Target, a bacterial SnoaL-like domain-containing protein: MLTQEAIKELAIDWYKKLDVHVPMVEVLPLLADAELEMVFPEATVYGYAGFEGWFQRVIRIFFDEVHTVKSVESEISGDKATVKVVVQWEASVWNAPEPFSKRIKCDAFQTWEVKLNDAGKVIISKYIVDGLEYHEGSATL
Starting binder, a nanobody numbered straight along its chain: QVQLVESGGALVQPGGSLRLSCAASGFTVSKYFMRWYRQAPGKEREWVAGMILGDILTSYEDSVKGRFTISRDDARNTVYLQMNSLKPEDTAVYYCNVYPRSRYWGQGTQVTVSS

Predicted starting complex, target first:
């Protein structure tokens, strides 16, 4: 049941949910819990609790987010896969009381590990932001 | 050539404070994501603290949250870890690193919290 198409669907669904800042209950089904490891530029977090801490902070800082998936390449081995994602990320941040917000626009290079859960759905067990390449004129993190 | 030099580690009593420094050369710390890690004897190196958007968003591992503060001094190209209310379980060698640069590690600086 683990297919290239299912992994692409997962990636698209994940970023749509991030863009609109969905409640935790809508994003957690896309993630493993006990084995979840996520590596962001500022933090390495584990499990649903670690993700919640990260997610709640970032959705309060970044707004007008847009993720545009550029590529999803997967190497499937049995019921697991290593996935390379390139996604364009746009977001705004405002450091009050500055007169203007800043806009970030970059390509994010990510490595995921995904697996099938007990219900046969594809979930993320490892999520690593390998690097960011900023577009010209972008603010930086 | 990229170099990261950690300093400021010492033997301190429980409840004490230390400020660790990470002097960087070969790159500008304000243009990268700086993180602190630690490695206790017999354990793997683990993430402790990180920062983005300058010092606007700082993040900490749960056991140090509220006690440790990451910061930086761009004029000195240096990253700091202020450690307060130190506990014996904070005993470790502390390292800084630039994210996502995974190959370079400095020598680290030893922090020992003991009566």
């Amino acid at each position: 049941m683990l297919t290239q198409e299912a992994i692409k669907e997962l990636a698209i669904d994940w970023y749509k949910k991030l863009d609109v800042h969905v409640p935790m209950v809508e994003v957690l089904p896309l993630l493993a819990d006990a084995e979840l490891e996520m590596v962001f530029p500022e933090a390495t977090v584990y499990g649903y609790a670690g993700f919640e801490g990260w997610f709640q902070r970032v959705i309060r800082i970044f707004f007008d987010e847009v993720h545009t998936v550029k590529s999803v390449e997967s190497e499937i081995s049995g019921d697991k896969a290593t996935v390379k994602v390139v996604v364009q990320w746009e977001a705004s941040v405002w450091n009050a009381p500055e007169p203007f917000s800043k806009r970030i626009k970059c390509d994010a290079f990510q490595t995921w590990e995904v697996k099938l859960n007990d219900a046969g759905k594809v979930i993320i067990s490892k999520y690593i932001v390998d690097g960011l390449e900023y577009h010209e004129g972008s603010a930086t993190l | 050539q990229v170099q990261l030099v950690e300093s400021g580690g010492a033997l301190v009593q429980p409840g004490g404070s230390l400020r660790l420094s990470c002097a960087a050369s070969g790159f500008t710390v304000s243009k990268y994501f700086m993180r602190w890690y630690r490695q206790a004897p017999g354990k793997e190196r683990e993430w402790v603290a990180g920062m983005i958007l300058g010092d606007i968003l700082t993040s900490y591992e749960d056991s140090v949250k509220g006690r440790f503060t990451i910061s930086r001094d761009d004029a000195r190209n240096t990253v700091y870890l202020q450690m307060n209310s130190l506990k014996p379980e904070d005993t470790a060698v502390y390292y800084c690193n630039v994210y996502p640069r995974s190959r370079y590690w400095g020598q680290g600086t030893q922090v020992t919290v003991s009566s």

Every structure and outcome below comes from a model's prediction, not from an experiment.

The nanobody sits on a patch of the target built mostly from strands and loops, with one helix at its edge. Much of the patch is greasy: Val39, Phe40, Pro41, Ile61, Phe62, Val93, Leu132 and Leu141. Polar and charged groups are scattered around it, notably Glu42, Thr44, Arg57, Asp130 and Glu133. In the starting design, CDR1 brings Phe33 and Arg35, CDR2 brings Ile52, Leu53, Leu57 and Ser59, and CDR3 brings Tyr99. Each variant is built on the current lead, which at first is this starting design.

## Y99K

Would Y99K, in CDR3, make the binder better? Probably not; it looks far worse, and the current lead stays. In the lead, the binder's Tyr99 rests against the target's Val39, Phe40, Pro41 and Val129, and its side chain hydrogen-bonds to the backbone of Val129. With Lys99 the model finds no placement it trusts. A likely reason is that a charged, non-aromatic chain suits this greasy surface poorly.

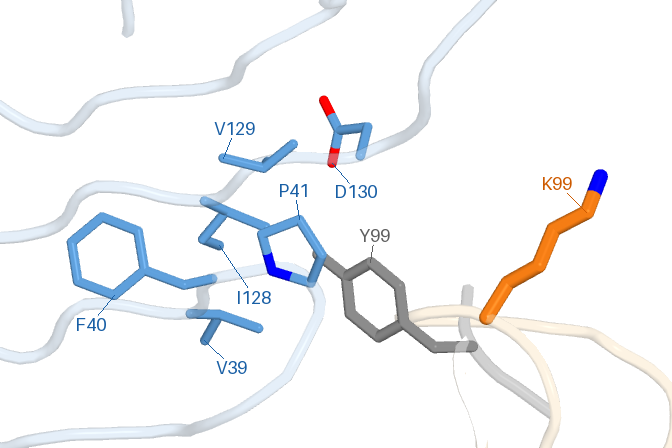
Close-up of Y99K, with the old side chain in gray, the new one in orange and target residues, including Val39, Phe40, Pro41 and Val129, in blue. The close-ups each come from a single predicted structure, whose polar contacts are dashed; a bond that most other predictions lack is treated as absent in the text.

## G50H

Which better describes the G50H variant: a stronger binder than the current lead, or a weaker one? A much weaker one, by prediction, so the lead is kept. Gly50, in CDR2, has no side chain and only grazes the target's Glu42. His50 puts a ring there, and the predicted placement becomes unreliable. The ring may simply be too big for the space.

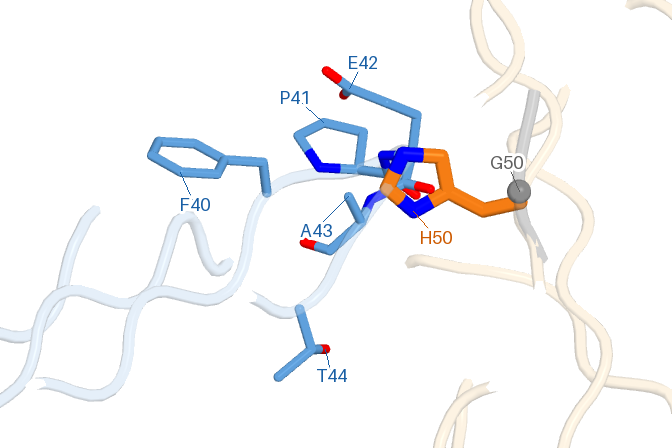
Close-up of G50H, laid onto the earlier design's pose, near the target's Pro41, Glu42 and Ala43.

## F33S/G50N/M51L/I52T

Is the set F33S/G50N/M51L/I52T harmful or helpful to the complex with the target? Harmful, and severely so in the prediction; the lead does not change. Phe33 in CDR1 touches Pro41, Leu132 and Leu141, while Ile52 in CDR2 touches Pro41, Glu42 and Leu141. Gly50 and Met51 make only slight contact with Glu42. None of the four replacements has a dependable modelled contact. Swapping two greasy side chains for small polar ones probably weakens the grip on this patch, but the mutations come together and cannot be judged singly.

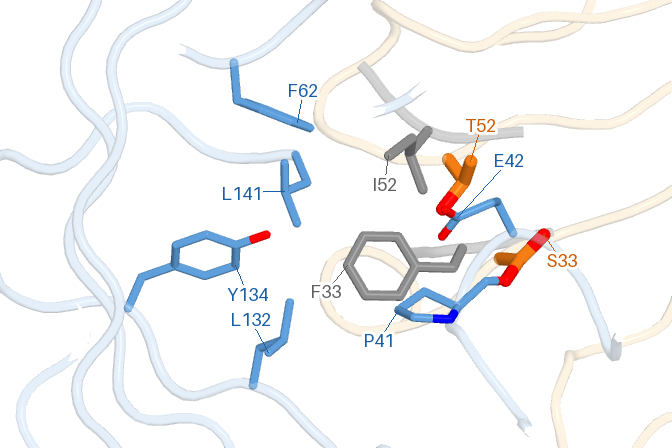
Close-up of F33S and I52T, with the target's Pro41, Glu42, Leu132 and Leu141 among the residues drawn.

## F33M

What is the expected affinity change for the F33M variant? A large decrease, so this mutation is dropped as well. Met33 is still greasy, yet the model cannot place the complex reliably, and the contacts of Phe33 with Pro41, Leu132 and Leu141 can no longer be counted on. Losing the flat aromatic ring may matter here.

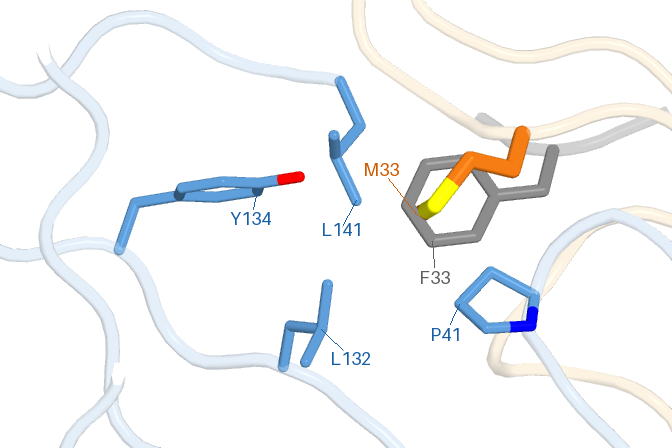
Close-up of F33M, with the target's Pro41, Leu132, Tyr134 and Leu141.

## F33A/I52F/T58I/P100Q

Would F33A/I52F/T58I/P100Q make the binder better? Probably, yes, and this variant becomes the current lead. Ala33 keeps only Pro41, but Phe52 now reaches Pro41, Trp89 and Leu132. The neighboring Lys31 gains Tyr134 and Thr140. Ile58, in CDR2, keeps the hydrogen bond to the target's Arg57, which comes from the binder's backbone and so survives the change of side chain. In CDR3, Pro100 packs against Asp130, whereas Gln100 pairs backbone to backbone with Gly131. One plausible reading is an exchange of bulk, with a ring lost at 33 and one gained at 52, though the four mutations are not separated.

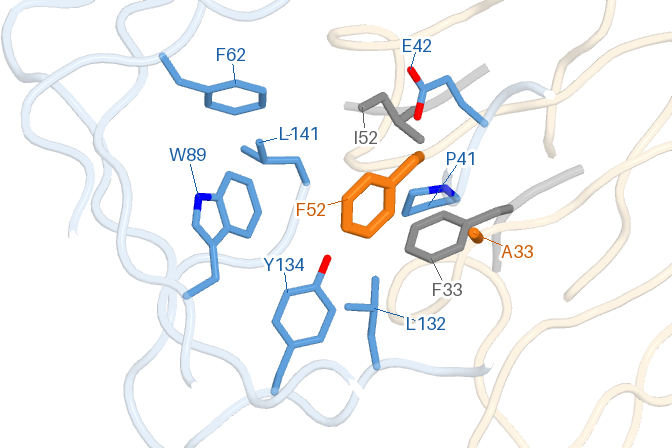
Close-up of F33A and I52F, with the target's Pro41, Trp89, Leu132 and Leu141 among the residues drawn.

## L57N/R103M

Which better describes the L57N/R103M variant: a stronger binder than the current lead, or a weaker one? A far weaker one, the model predicts, and the lead stands. Leu57 in CDR2 nestles among Glu42, Val58, Ile61 and Phe62. Asn57 keeps Glu42 and adds a hydrogen bond to Arg57, but loses the three greasy neighbors. That polar swap is a likely cause, though R103M, in CDR3, may contribute; neither Arg103 nor Met103 touches much.

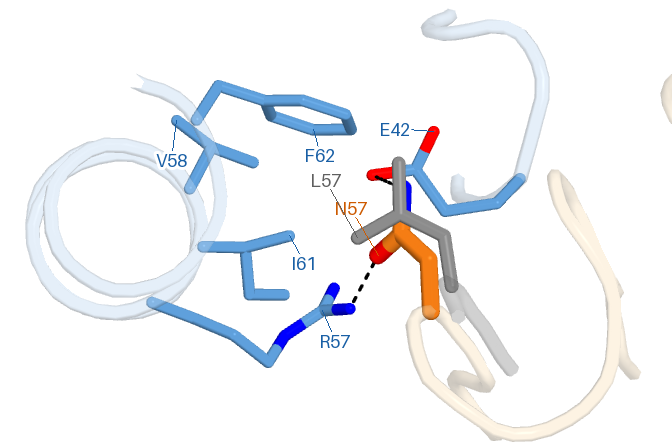
Close-up of L57N, with the target's Glu42, Arg57, Val58, Ile61 and Phe62.

## I56L/L57M

Is I56L/L57M harmful or helpful to the complex with the target? Neither; it is roughly neutral in the prediction, and the current lead is retained. Leu56 keeps the contact with Val93 and adds Leu141. Met57 keeps Glu42, Val58 and Phe62 but gives up Ile61. Both CDR2 replacements are greasy and similar in size to the originals, which probably explains the small effect.

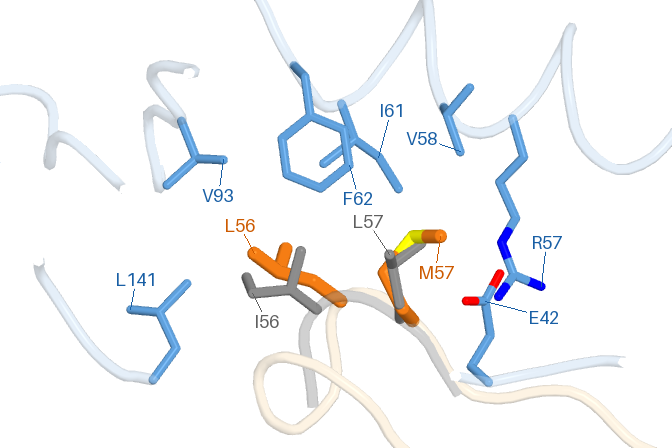
Close-up of I56L and L57M, with the target's Val58, Ile61, Phe62, Val93 and Leu141 among the residues drawn.

## R35Y

What is the expected affinity change for the R35Y variant? A steep decrease, so Arg35 remains in the lead. Arg35, in CDR1, packs against Ala43 and hydrogen-bonds to Thr44. Tyr35 leaves the model without a trustworthy placement. Tyr can form hydrogen bonds too, but it lacks the long, charged arm of Arg, which may be what this spot needs.

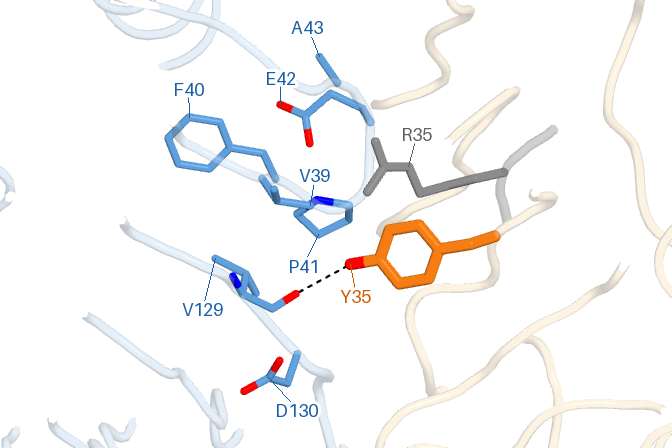
Close-up of R35Y, with the target's Phe40, Pro41, Glu42 and Ala43 among the residues drawn.

## Y32A/A33F/F52I/Q100T

Would Y32A/A33F/F52I/Q100T make the binder better? Probably not; it looks far worse, and it is set aside. Phe33 and Ile52 restore the starting pair, while Tyr32, which lightly touches Leu132 and Tyr134, shrinks to Ala. Gln100 had paired with the backbone of Gly131. No new contact is modelled reliably. Losing the aromatic Tyr32 could hurt, but four mutations at once leave the cause open.

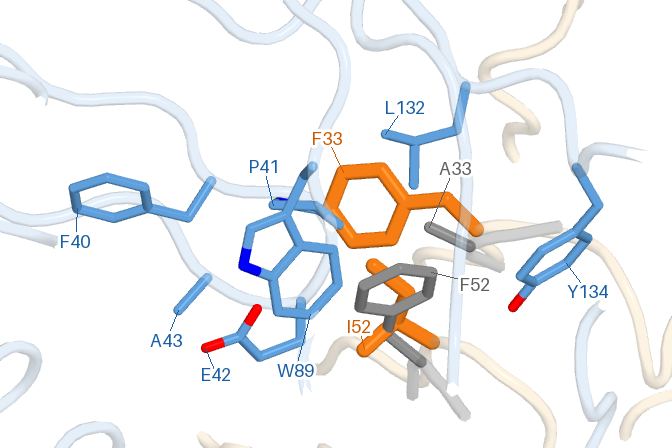
Close-up of A33F and F52I, laid onto the earlier design's pose, with the target's Pro41, Trp89 and Leu132 among the residues drawn.

## G50A/R101K

Which better describes the G50A/R101K variant: a stronger binder than the current lead, or a weaker one? A much weaker one, according to the model, so the lead is unchanged. Arg101 in CDR3 packs on Phe109 and forms a salt bridge with Glu133. Lys101 keeps Phe109 but loses Glu133. Ala50 now presses on Glu42, while Trp47 lets go of it. The lost charge pairing is a reasonable suspect, but G50A could share the blame.

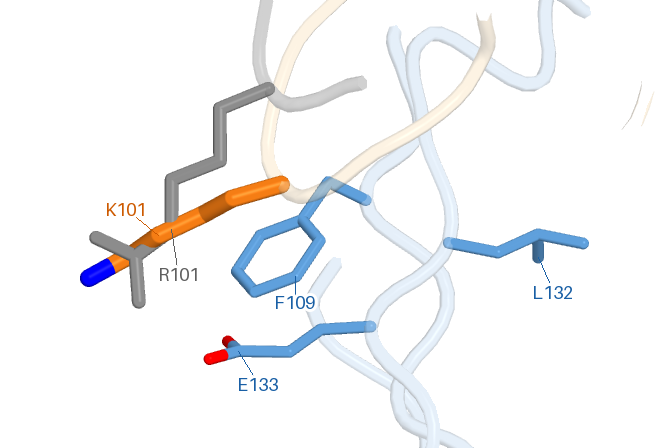
Close-up of R101K, with the target's Phe109, Leu132 and Glu133.

## K31T/G50K/F52R/R101T

Is K31T/G50K/F52R/R101T harmful or helpful to the complex with the target? Harmful, by a wide predicted margin; the lead holds. Lys31 had touched Tyr134 and Thr140, Phe52 had covered Pro41, Trp89 and Leu132, and Arg101 had paired with Glu133. None of these contacts is dependable in the variant. A charged Arg probably fits poorly where Phe52 met greasy residues, though the set cannot be untangled.

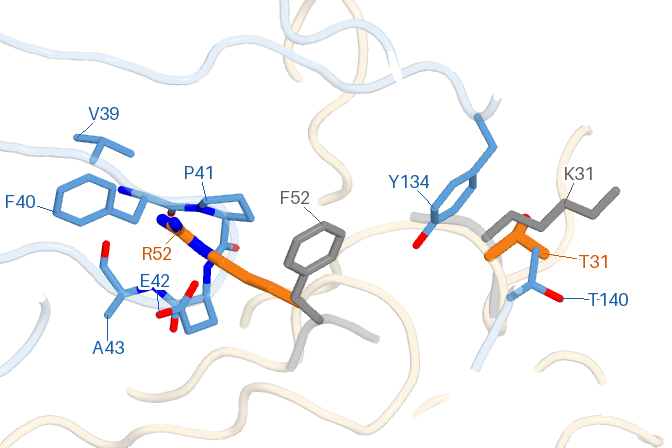
Close-up of K31T and F52R, laid onto the earlier design's pose, with the target's Pro41, Glu42, Tyr134 and Thr140 among the residues drawn.

## R35Q/F52I/L53R/Y99F

What is the expected affinity change for the R35Q/F52I/L53R/Y99F variant? A decrease, and the current lead remains. Gln35 trades Thr44 for the backbone of Pro41. Ile52 loses Pro41, Trp89 and Leu132 in favor of Glu42, Phe62 and Leu141. Arg53 falls close to the target's Lys102, and Phe99 actually gains neighbors, including Pro41 and Leu132. Like charges at Arg53 and Lys102 probably repel, but no single mutation can be held responsible.

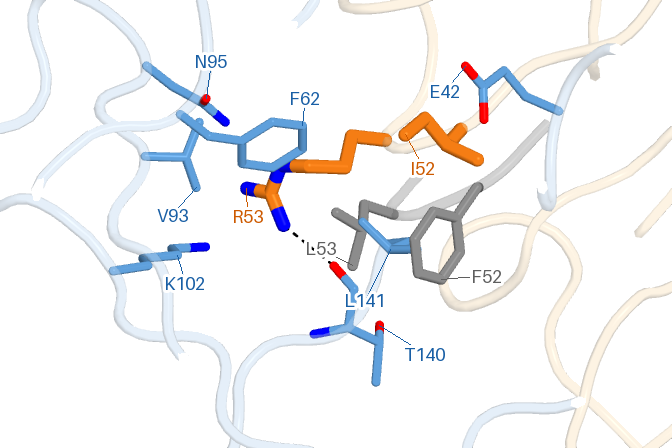
Close-up of F52I and L53R, with the target's Phe62, Val93, Lys102 and Leu141 among the residues drawn.

## Y99L/S102R

Would Y99L/S102R make the binder better? Probably, yes, and by a large margin; this variant is the new current lead. Both mutations lie in CDR3. Tyr99 had touched Val39, Val129 and Asp130, whereas Leu99 settles on Pro41, Gly131 and Leu132. Arg102 has only light contact with Asp130 and Gly131. Arg35 also gains hydrogen bonds to the backbone of Pro41 and Ala43. A compact greasy side chain seems to suit Pro41 and Leu132, but the share owed to Arg102 is unknown.

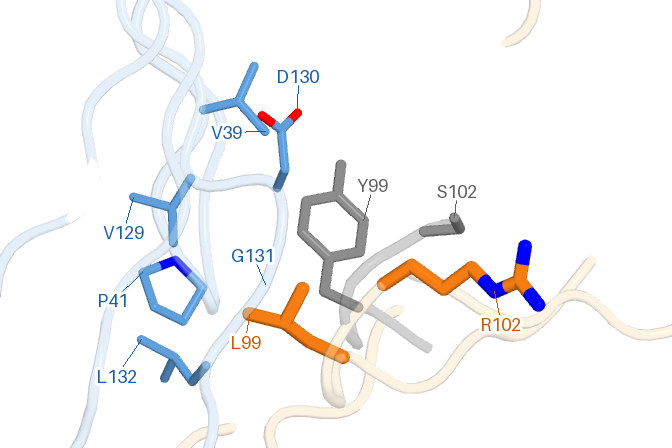
Close-up of Y99L and S102R, with the target's Pro41, Asp130, Gly131 and Leu132 among the residues drawn.

## R103N

Which better describes the R103N variant: a stronger binder than the current lead, or a weaker one? A stronger binder, the model predicts, so Asn103 is carried forward. This is surprising at first, because Arg103 hydrogen-bonds to the backbone of Phe40 and Pro41, while Asn103 merely brushes Asp130. Elsewhere, Arg35 shifts from Ala43 and Thr44 to pack on Pro41, and Arg101 pairs backbone to backbone with Leu132. The contacts show a rearrangement but do not clearly explain the gain.

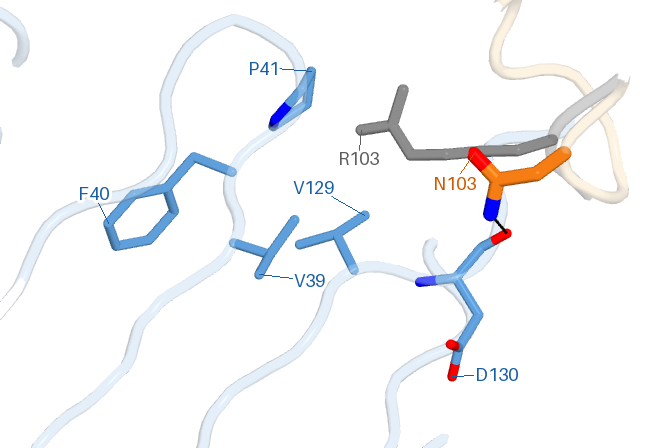
Close-up of R103N, with the target's Phe40, Pro41, Val129 and Asp130 among the residues drawn.

## A33F/L99Y

Is A33F/L99Y harmful or helpful to the complex with the target? Harmful, strongly so in the prediction, and the current lead stays. Ala33 and Leu99 both touch Pro41, and Leu99 also covers Gly131 and Leu132. With Phe33 and Tyr99 the model gives no reliable placement. The starting design carried this same pair, but beside Ile52; next to Phe52, the extra bulk may crowd the site.

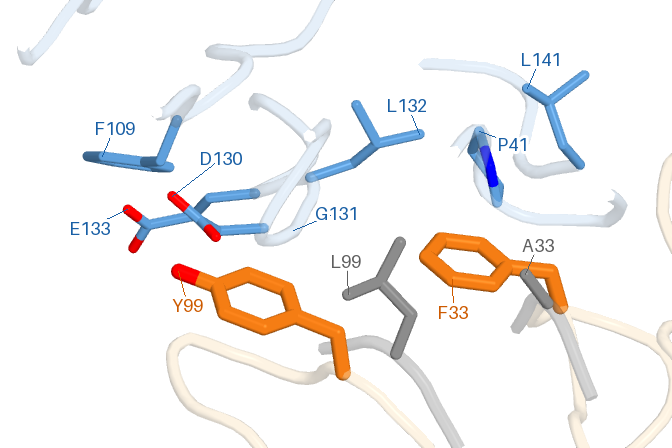
Close-up of A33F and L99Y, with the target's Pro41, Gly131 and Leu132 among the residues drawn.

## S30A

What is the expected affinity change for the S30A variant? None to speak of, so the lead keeps Ser30. This CDR1 residue only skims Thr140 and Leu141, and Ala30 still skims Leu141. A small side chain at the rim, replaced by another small one, probably has little to alter.

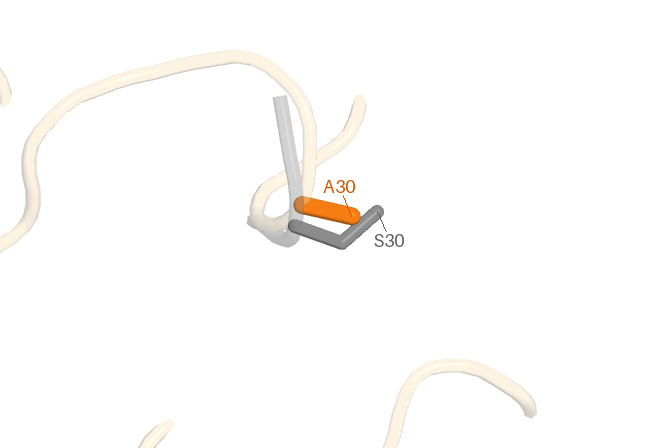
Close-up of S30A, where no target residue lies close enough to be drawn.

## The best design

The overall best is the R103N variant, predicted to be far better than the start. It carries F33A, I52F, T58I, Y99L, P100Q, S102R and R103N.

Final binder: QVQLVESGGALVQPGGSLRLSCAASGFTVSKYAMRWYRQAPGKEREWVAGMFLGDILISYEDSVKGRFTISRDDARNTVYLQMNSLKPEDTAVYYCNVLQRRNYWGQGTQVTVSS

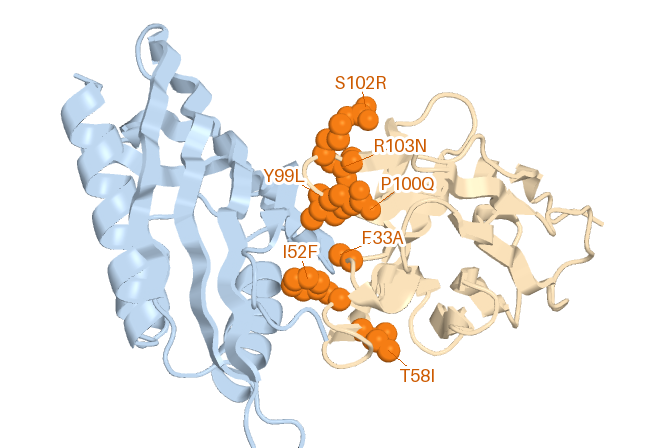
The whole final complex, with the target in pale blue, the binder in pale orange and the side chains that differ from the start as orange spheres.

## What this target wants from a binder

The predictions favor a greasy center with well-placed polar contacts around it. At 52, Phe reaches Pro41, Trp89 and Leu132, and it appears to work alongside a small Ala33. At 57, Leu or Met serves the pocket of Val58 and Phe62, while Asn appears in a much poorer variant. At 99, Leu is part of the largest gain, and Lys alone is badly tolerated.

Arg35 is worth keeping: Tyr alone fails there, and Gln appears in a weaker set. Arg101, which packs on Phe109 and pairs with Glu133, also looks valuable, although its replacements were tried only alongside other mutations. Ser59 and the backbone at 58 both hold the target's Arg57.

The predictions advise against filling position 50. His alone is harmful, and Asn, Ala and Lys all occur in failing sets. They also caution against positive charge at 53, near Lys102, and at 52, with the same doubt about combined mutations. Finally, position 103 shows that a side chain with more hydrogen bonds is not always the better predicted choice.